# Designing a minibinder against the mitochondrial 10 kDa heat shock protein

This site on the mitochondrial 10 kDa heat shock protein poses a problem of mixed chemistry. Leucine, valine and alanine side chains are spread across helical turns, strands and loops, interrupted by charged residues and polar backbone groups. A binder has to cover the nonpolar surface without leaving the polar groups cut off from both water and a partner.

Target sequence: MATSIKSIRALAPLLDRVLVQRIKAEAKTASGIFLPESSVEKLNEAKVLAVGPGALDKKGNRLPMGVAVGDRVLIPQFGGSPVKAGEEEYQLFRDSEILAKINE

Starting minibinder, 79 residues: SEEEEEELEEMMFQIMLEFGRKIVKNQGVPPLSEEEIRILRELVEEAVGQGEKDEEKILIEFLTAVLEMVKRQLAAQAQ

A model of the two together, with the target as the first chain:
Amino acid sequence: MATSIKSIRALAPLLDRVLVQRIKAEAKTASGIFLPESSVEKLNEAKVLAVGPGALDKKGNRLPMGVAVGDRVLIPQFGGSPVKAGEEEYQLFRDSEILAKINE
Amino acid sequence: SEEEEEELEEMMFQIMLEFGRKIVKNQGVPPLSEEEIRILRELVEEAVGQGEKDEEKILIEFLTAVLEMVKRQLAAQAQ
Repeated sequence: MATSIKSIRALAPLLDRVLVQRIKAEAKTASGIFLPESSVEKLNEAKVLAVGPGALDKKGNRLPMGVAVGDRVLIPQFGGSPVKAGEEEYQLFRDSEILAKINE
Repeated sequence: SEEEEEELEEMMFQIMLEFGRKIVKNQGVPPLSEEEIRILRELVEEAVGQGEKDEEKILIEFLTAVLEMVKRQLAAQAQ
């Protein structure tokens, strides 16, 4: 029966999630002619739309997330969980699965 | 116990709601209304009531609904 505090830890997978929107490559040449789909390089860049509150350590302290809302990030080519709202491409990743922040 | 399950469901919903609030703020649309929050809560309660125990799947459904709400608000702003 003593599951309340243990149950919040069982929700731990929700705490470290990052919602991103994949940035689509421009599929045109400089002359404005669209390239065939097979020529389009898949972008592994995304913009962070939301982050979870941060994972908890064994003492219950909140660990900071590695990314913040508005960051541009590098994501793996495969992985994440798709979140589809109409034609928009969103993905849900663990904070640890994000490869890098992209600084300008 | 039933009280503990209700507390867990509420904790799960509050985590998800915080996520949703960050999305709407980042997208520059109005905060979630009380009616939108009620719709989202019913969505989560229905998933749990049907026996879904994968919290990530519930989160994905939740976020899909929030993003659809954002899309409608953005479309309204463009008109």

The binder initially meets the target through two helices. Helix 1 runs from target Ser7, Ile8 and Leu11 to Ala50, Val51 and Val69. Helix 3 covers target Leu14, Val83, Ala85 and Tyr90, and its Glu56 forms a salt bridge with target Arg17.

All structures and changes in binding described here come from computation, not measurement. Each round mutates the best design so far, called the parent, and compares the variant with it.

1. E42D shortens an acidic side chain on binder helix 2, where Glu42 has no lasting contact with the target. The mutation appears inconsequential for predicted binding. Asp42 also stays clear of the target, so a conservative change here probably has little to act on. The starting design remains the parent.

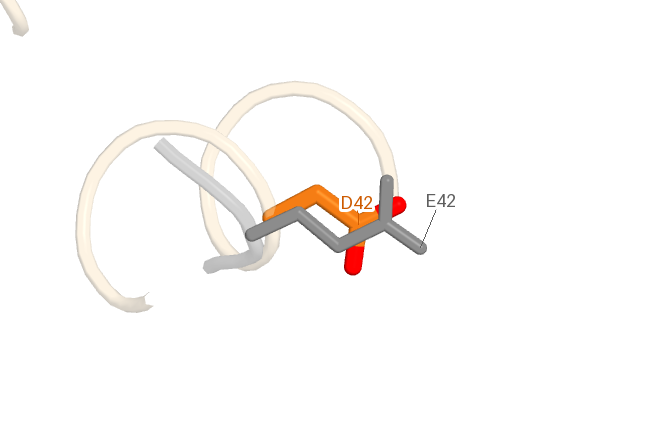
The E42D site, with the old side chain in gray and the new in orange; target residues, blue in close-ups, are too distant to be drawn here. Each close-up shows one of several predicted models, with close polar atoms joined by dashes; a bond that most other predictions lack is treated as absent in the text.

2. E4H replaces binder Glu4, which only grazes target Ala2, Thr3 and Ser4. E4H versus the parent is a tie in predicted binding, and the parent stays. His4 brushes target Ser7 instead, and trading one marginal contact for another seems to matter little.

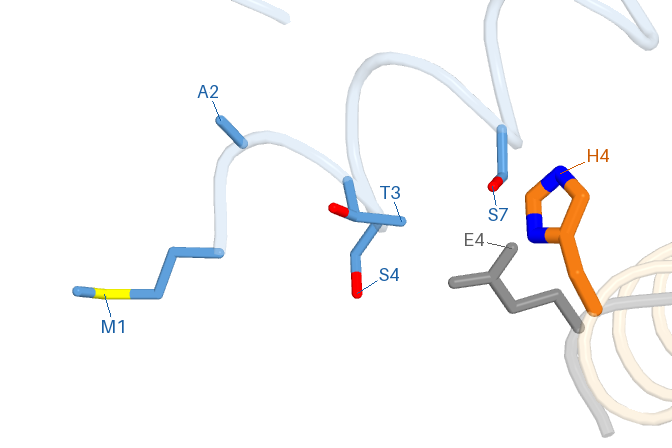
E4H beside target Met1, Ala2, Thr3, Ser4 and Ser7.

3. E68D shortens binder Glu68, which rests against target Ala85 and hydrogen bonds to the backbone of Gly86. If we introduce it, we can expect steady binding. Asp68 only skims those two residues, which suggests that the hydrogen bond contributes little, perhaps because water can take its place. Glu68 is retained.

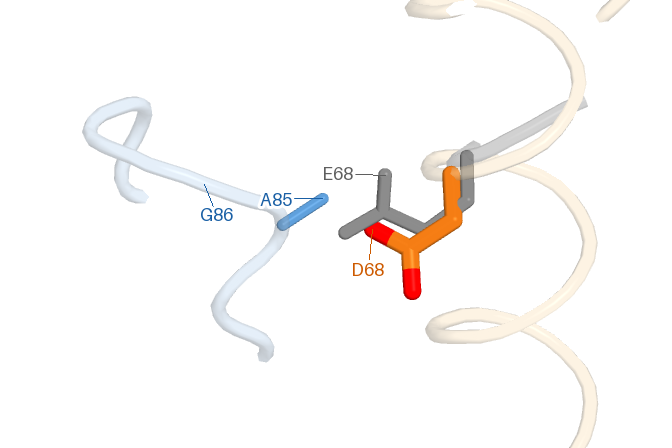
E68D beside target Ala85 and Gly86.

4. L8S/L67E replaces two binder leucines: Leu8, against target Ser7, and Leu67, against target Ala85 and Tyr90. Placed in the parent, the pair shifts predicted binding very unfavorably and is discarded. The variant cannot be placed reliably on the target. A small hydroxyl side chain and a carboxylate both give up nonpolar packing, but either or both could be responsible.

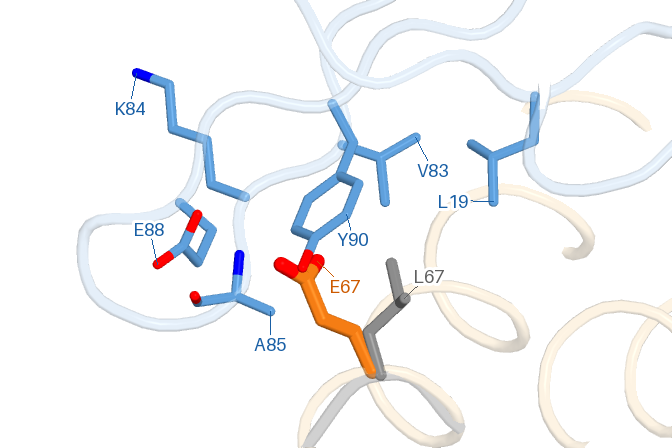
L67E laid onto the parent's pose, near target Val83, Ala85, Glu88 and Tyr90.

5. I23R puts arginine in place of binder Ile23, which sits against target Leu19 and Ala50. It appears highly detrimental to predicted binding, and Ile23 stays. No dependable bound arrangement emerges. A likely reason is that the long, charged side chain would have to shed water against a nonpolar patch that offers no countercharge.

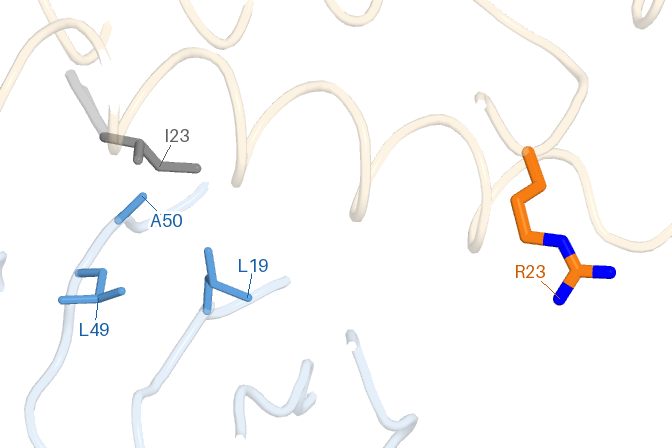
I23R laid onto the parent's pose, near target Leu19, Leu49 and Ala50.

6. F19M/N26A changes two residues on binder helix 1. Phe19 contacts target Arg17, Leu19, Ala50, Val51 and Gly52, while Asn26 contacts target Val69. Against the parent, the predicted advantage goes to the variant, which becomes the new parent. Met19 keeps to target Ala50, Val51 and Gly52, and Ala26 just reaches target Leu49 and Val69. Elsewhere, binder Met11 moves from target Ile8 to Leu11, Ile15 gains target Pro53, and Lys22 gains target Val69. Flexible methionine may let the helix settle more closely, although this round alone cannot apportion the credit.

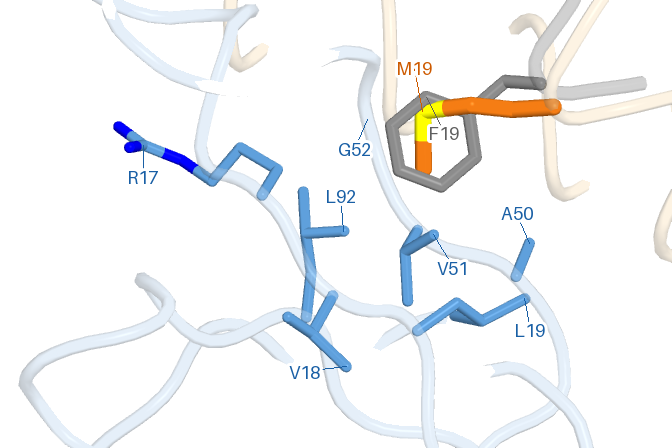
F19M among target Arg17, Leu19, Ala50, Val51 and Gly52.

7. L8H/I60V alters binder Leu8, now against target Ser7 and Leu11, and Ile60, against target Val83. If we introduce both, we can expect much looser binding, so neither is kept. His8 still meets target Leu11, and Val60 still meets target Val83. However, binder Met12 and Met16 lose target Leu14, and Ile15 loses target Pro53. A polar ring, a shorter branched side chain or their combination may unseat helix 1.

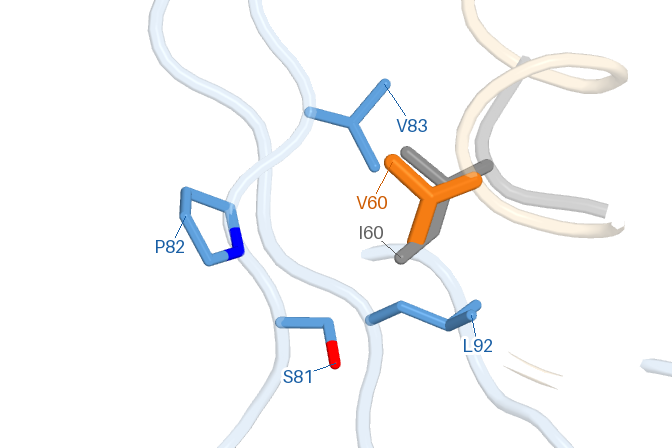
I60V beside target Ser81, Pro82, Val83 and Leu92.

8. K71M removes the charge of binder Lys71, which makes only glancing contact with target Gly86. In the parent, it shifts computed binding sharply for the worse and is dropped. The variant has no well-defined position on the target. The faint original contact does not explain so large an effect.

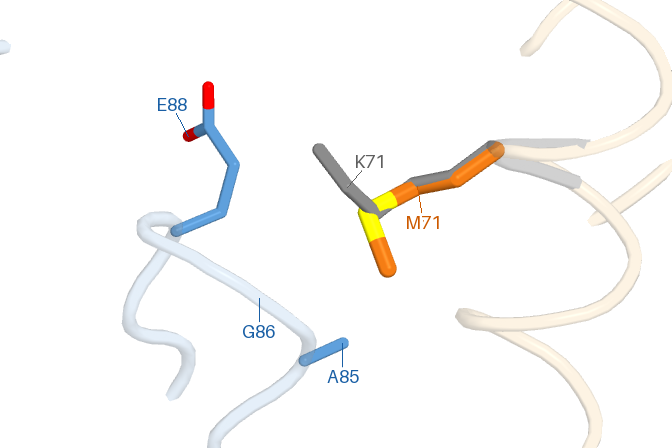
K71M laid onto the parent's pose, near target Ala85, Gly86 and Glu88.

9. M19F restores the original ring in place of binder Met19, which lies over target Ala50, Val51 and Gly52. The reversal appears detrimental to predicted binding, so Met19 stays. Phe19 adds target Arg17, but binder Ile15, Lys22 and Glu68 lose their packing against target Pro53, Val69 and Ala85, respectively. Because binder Ala26 is unchanged, this comparison isolates a benefit of methionine. The rigid ring probably gains its local contact at the expense of fit elsewhere.

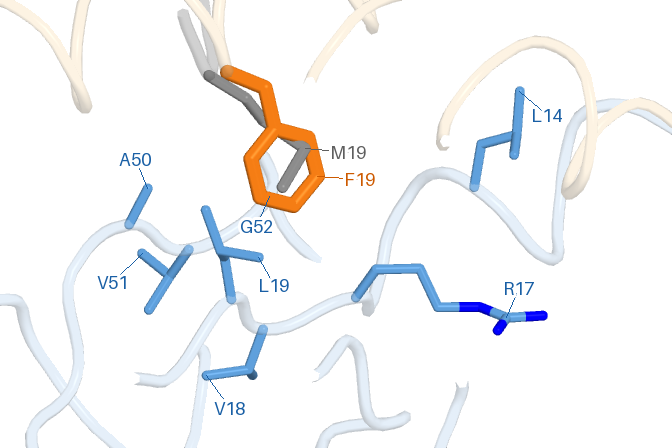
M19F among target Arg17, Ala50, Val51 and Gly52.

10. E55W/L59Q changes binder Glu55, which leans on target Leu14, and Leu59, which fits among target Leu14, Arg17 and Leu92. In predicted binding, the parent holds a large advantage and is retained. No convincing complex forms in the model. Tryptophan may be too bulky, or glutamine too polar for a place between leucines, and the two effects cannot be separated.

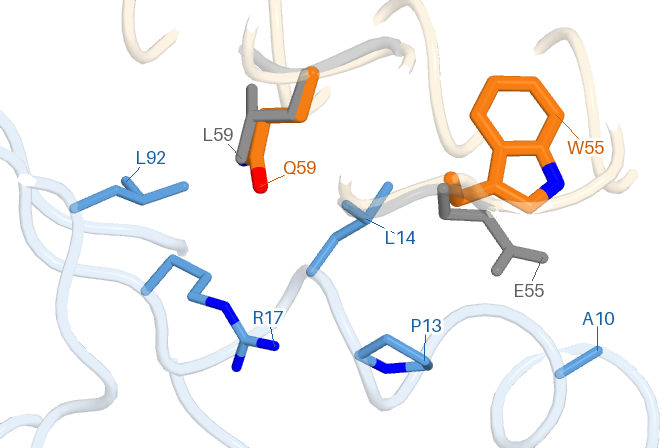
E55W/L59Q laid onto the parent's pose, near target Pro13, Leu14, Arg17 and Leu92.

11. A26I enlarges binder Ala26, which scarcely reaches target Leu49 and Val69. If we introduce it, we can expect tighter binding, and this variant becomes the parent. Ile26 packs against both residues and also against target Lys47. The larger side chain probably fills space that alanine leaves open, and the carbon stem of a lysine can serve as nonpolar surface too.

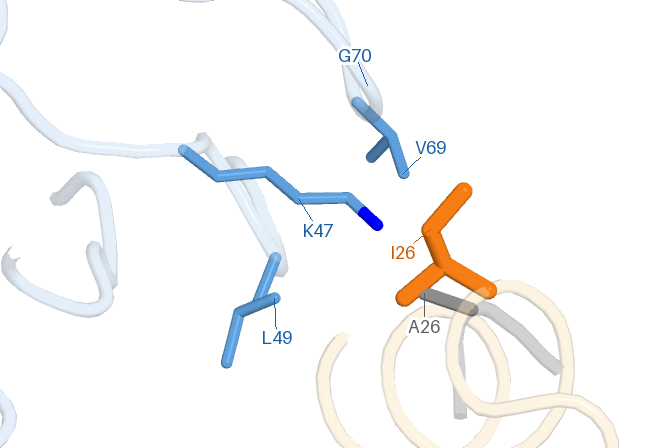
A26I beside target Lys47, Leu49, Val69 and Gly70.

12. I26V/E55P trims binder Ile26, against target Lys47, Leu49 and Val69, and substitutes proline for Glu55, against target Leu14. Placed in the parent, the pair moves predicted binding far in the unfavorable direction and is set aside. Its bound geometry is uncertain. Valine has less reach and proline constrains the backbone, but this pairing does not show which matters.

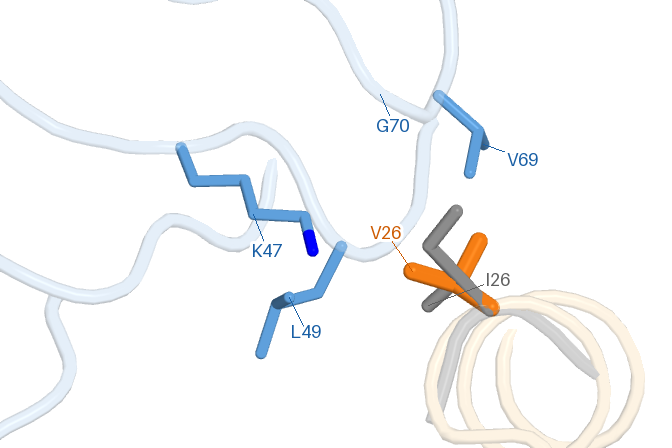
I26V laid onto the parent's pose, near target Lys47, Leu49 and Val69.

13. K22W/T64D replaces binder Lys22, which contacts target Ala50, Val51 and Val69 and hydrogen bonds to the Val51 backbone, and binder Thr64, which skims target Val83, Lys84 and Ala85. The pair appears severely detrimental to modelled binding and is not kept. No reliable placement is found. Tryptophan could forfeit the hydrogen bond, while aspartate could bring an unpaired charge near nonpolar surface.

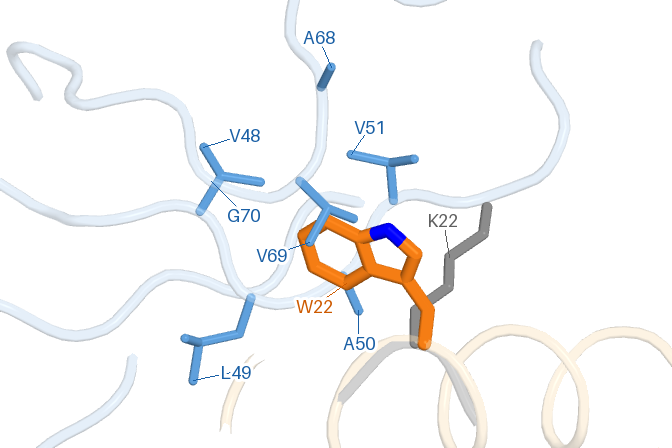
K22W laid onto the parent's pose, near target Leu49, Ala50, Val51 and Val69.

14. M19F/E55V changes binder Met19, over target Ala50, Val51 and Gly52, together with Glu55, against target Leu14. The predicted comparison strongly favors the parent, which stays. The variant's contacts cannot be assigned with confidence. Round 9 suggests that phenylalanine bears some of the cost, and valine, a relatively poor helix former, may add to it.

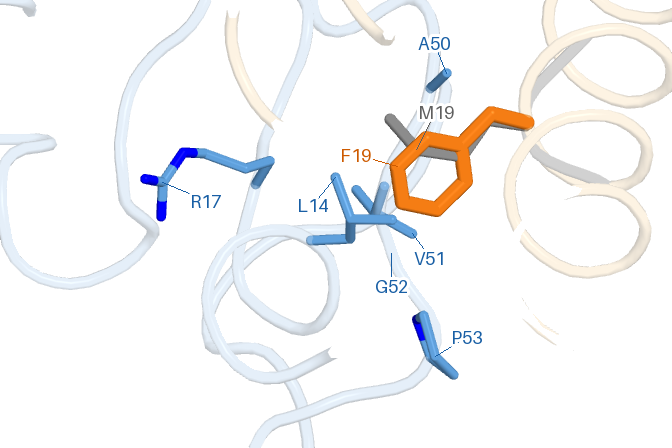
M19F laid onto the parent's pose, near target Arg17, Ala50, Val51 and Gly52.

15. M12S puts serine in place of binder Met12, which spans target Leu11 and Leu14. If we introduce it, we can expect far looser binding, so Met12 remains. The model finds no settled way for the variant to bind. Serine is probably too short and too polar to cover the two leucines.

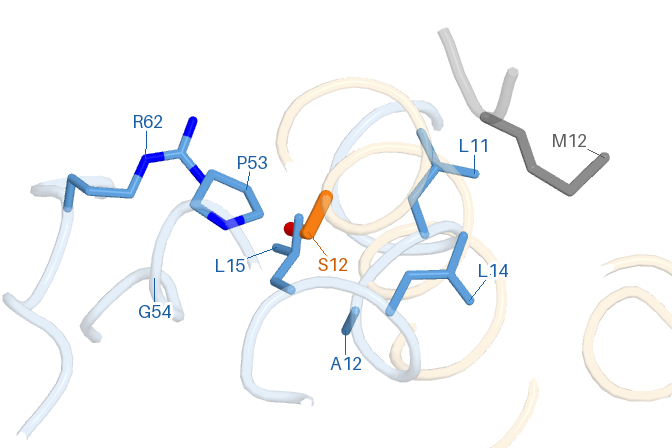
M12S laid onto the parent's pose, near target Leu11, Leu14 and Leu15.

16. E55P alone replaces binder Glu55, which lies against target Leu14. In the parent, it shifts predicted binding very unfavorably and is rejected. No trustworthy bound structure results. Proline lacks both glutamate's reach and a backbone amide hydrogen, so it may lose the contact or distort helix 3. This mutation could account for round 12 by itself, leaving the effect of I26V unknown.

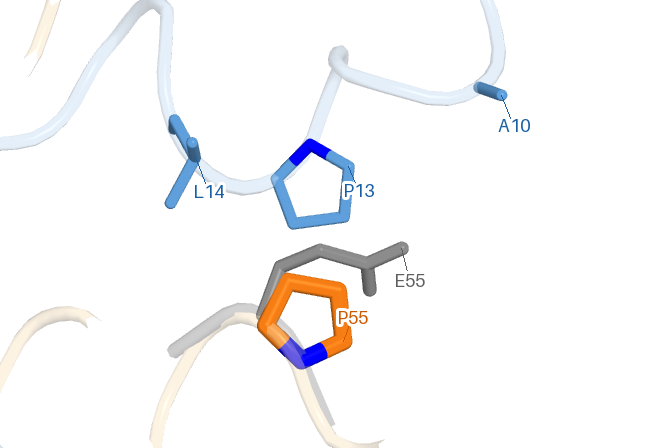
E55P laid onto the parent's pose, near target Ala10, Pro13 and Leu14.

17. E7Q neutralizes binder Glu7, which lightly brushes target Met1. It appears inconsequential for computed binding, and the parent is unchanged. Gln7 has no persistent target contact, consistent with a peripheral position where charge matters little.

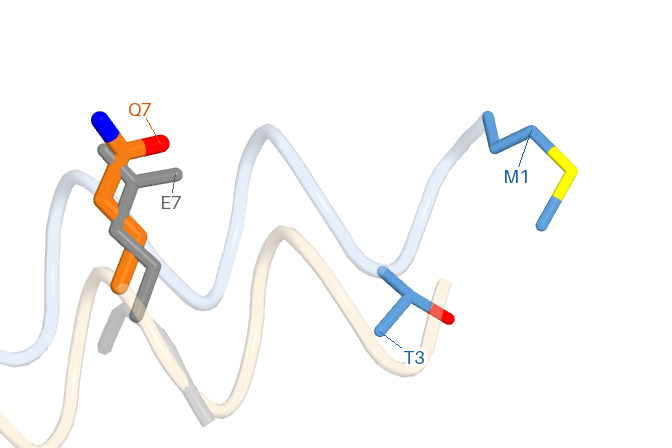
E7Q beside target Met1 and Thr3.

18. K22Q puts a neutral amide in place of binder Lys22, which touches target Ala50, Val51 and Val69 and hydrogen bonds to the Val51 backbone. K22Q versus the parent gives a predicted advantage to the variant, which is carried forward. Gln22 keeps the hydrogen bond and the packing against target Ala50 and Val69, though not that against Val51. An amide probably costs less than a charged amine to draw out of water beside these nonpolar residues.

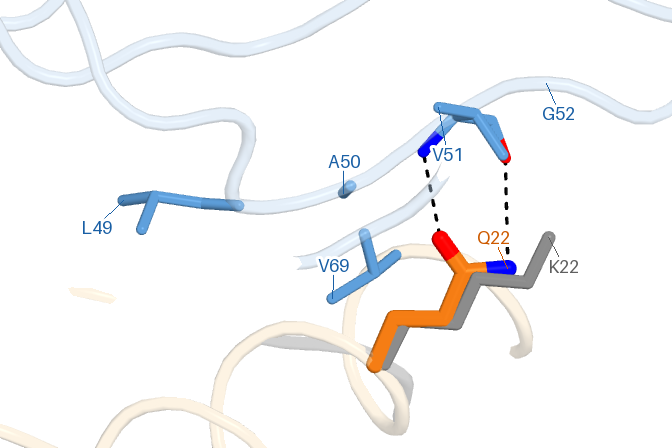
K22Q beside target Ala50, Val51 and Val69.

19. E55P now enters the parent carrying Gln22, where binder Glu55 still rests on target Leu14. If we introduce it here, we can expect much looser binding, and it is not kept. Once again the bound position is unresolved. The improvement on helix 1 apparently cannot offset what proline does on helix 3.

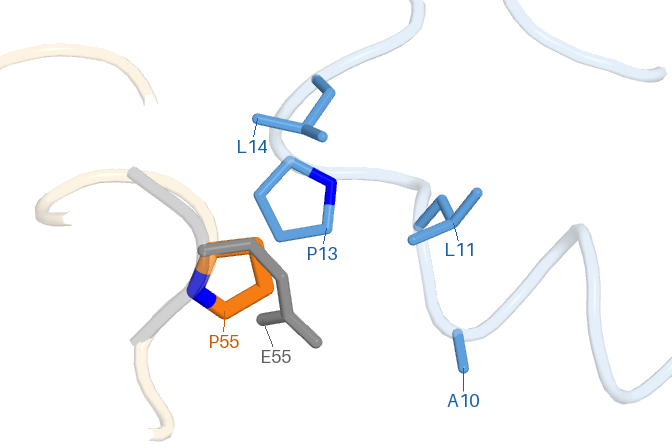
E55P laid onto the parent's pose, near target Ala10, Leu11, Pro13 and Leu14.

The best design overall is the one from round 18. It carries F19M/K22Q/N26I relative to the start, has a confidently modelled interface, and is predicted to bind far better than the starting design.

Final sequence: SEEEEEELEEMMFQIMLEMGRQIVKIQGVPPLSEEEIRILRELVEEAVGQGEKDEEKILIEFLTAVLEMVKRQLAAQAQ

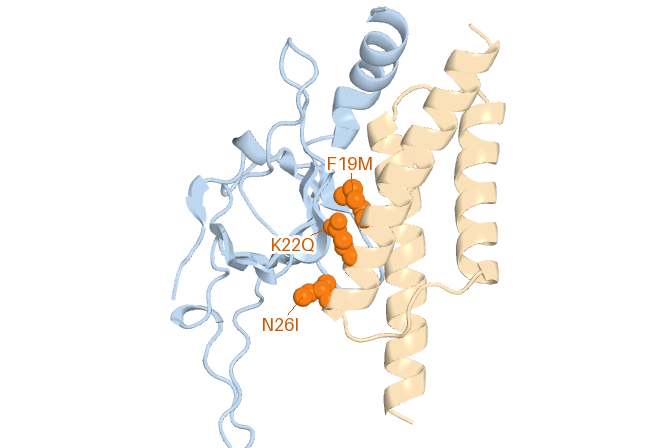
The whole final complex, with the target in pale blue, the binder in pale orange and the side chains that differ from the start as orange spheres.

For this target, the predictions favor broad nonpolar coverage with a few well-placed polar groups. On binder helix 1, they prefer flexible methionine to phenylalanine at position 19, over target Ala50 to Gly52. They also favor a neutral hydrogen bond donor at 22 for the target Val51 backbone, and isoleucine at 26 to reach target Lys47, Leu49 and Val69. Binder Met12, over target Leu11 and Leu14, and Ile23, over target Leu19, Leu49 and Ala50, are best kept large and nonpolar.

On helix 3, the predictions favor keeping Glu55 against target Leu14, and keeping Lys71 for reasons the contacts leave unclear. Binder Leu59, Ile60 and Leu67, like Leu8 on helix 1, supply further nonpolar packing, although the evidence for each comes only from paired mutations. Binder Glu56 retains its salt bridge to target Arg17 and its hydrogen bond to target Ser81, but its importance is untested.

The changes to avoid, by these predictions, are arginine at binder position 23, a small polar residue at 12, proline at 55 and methionine at 71, with caution over polar replacements for the interface leucines. The substitutions tried at 4, 7, 42 and 68 make little computed difference, while the predicted gains come from fitting helix 1 to the surface around target Ala50 and Val69.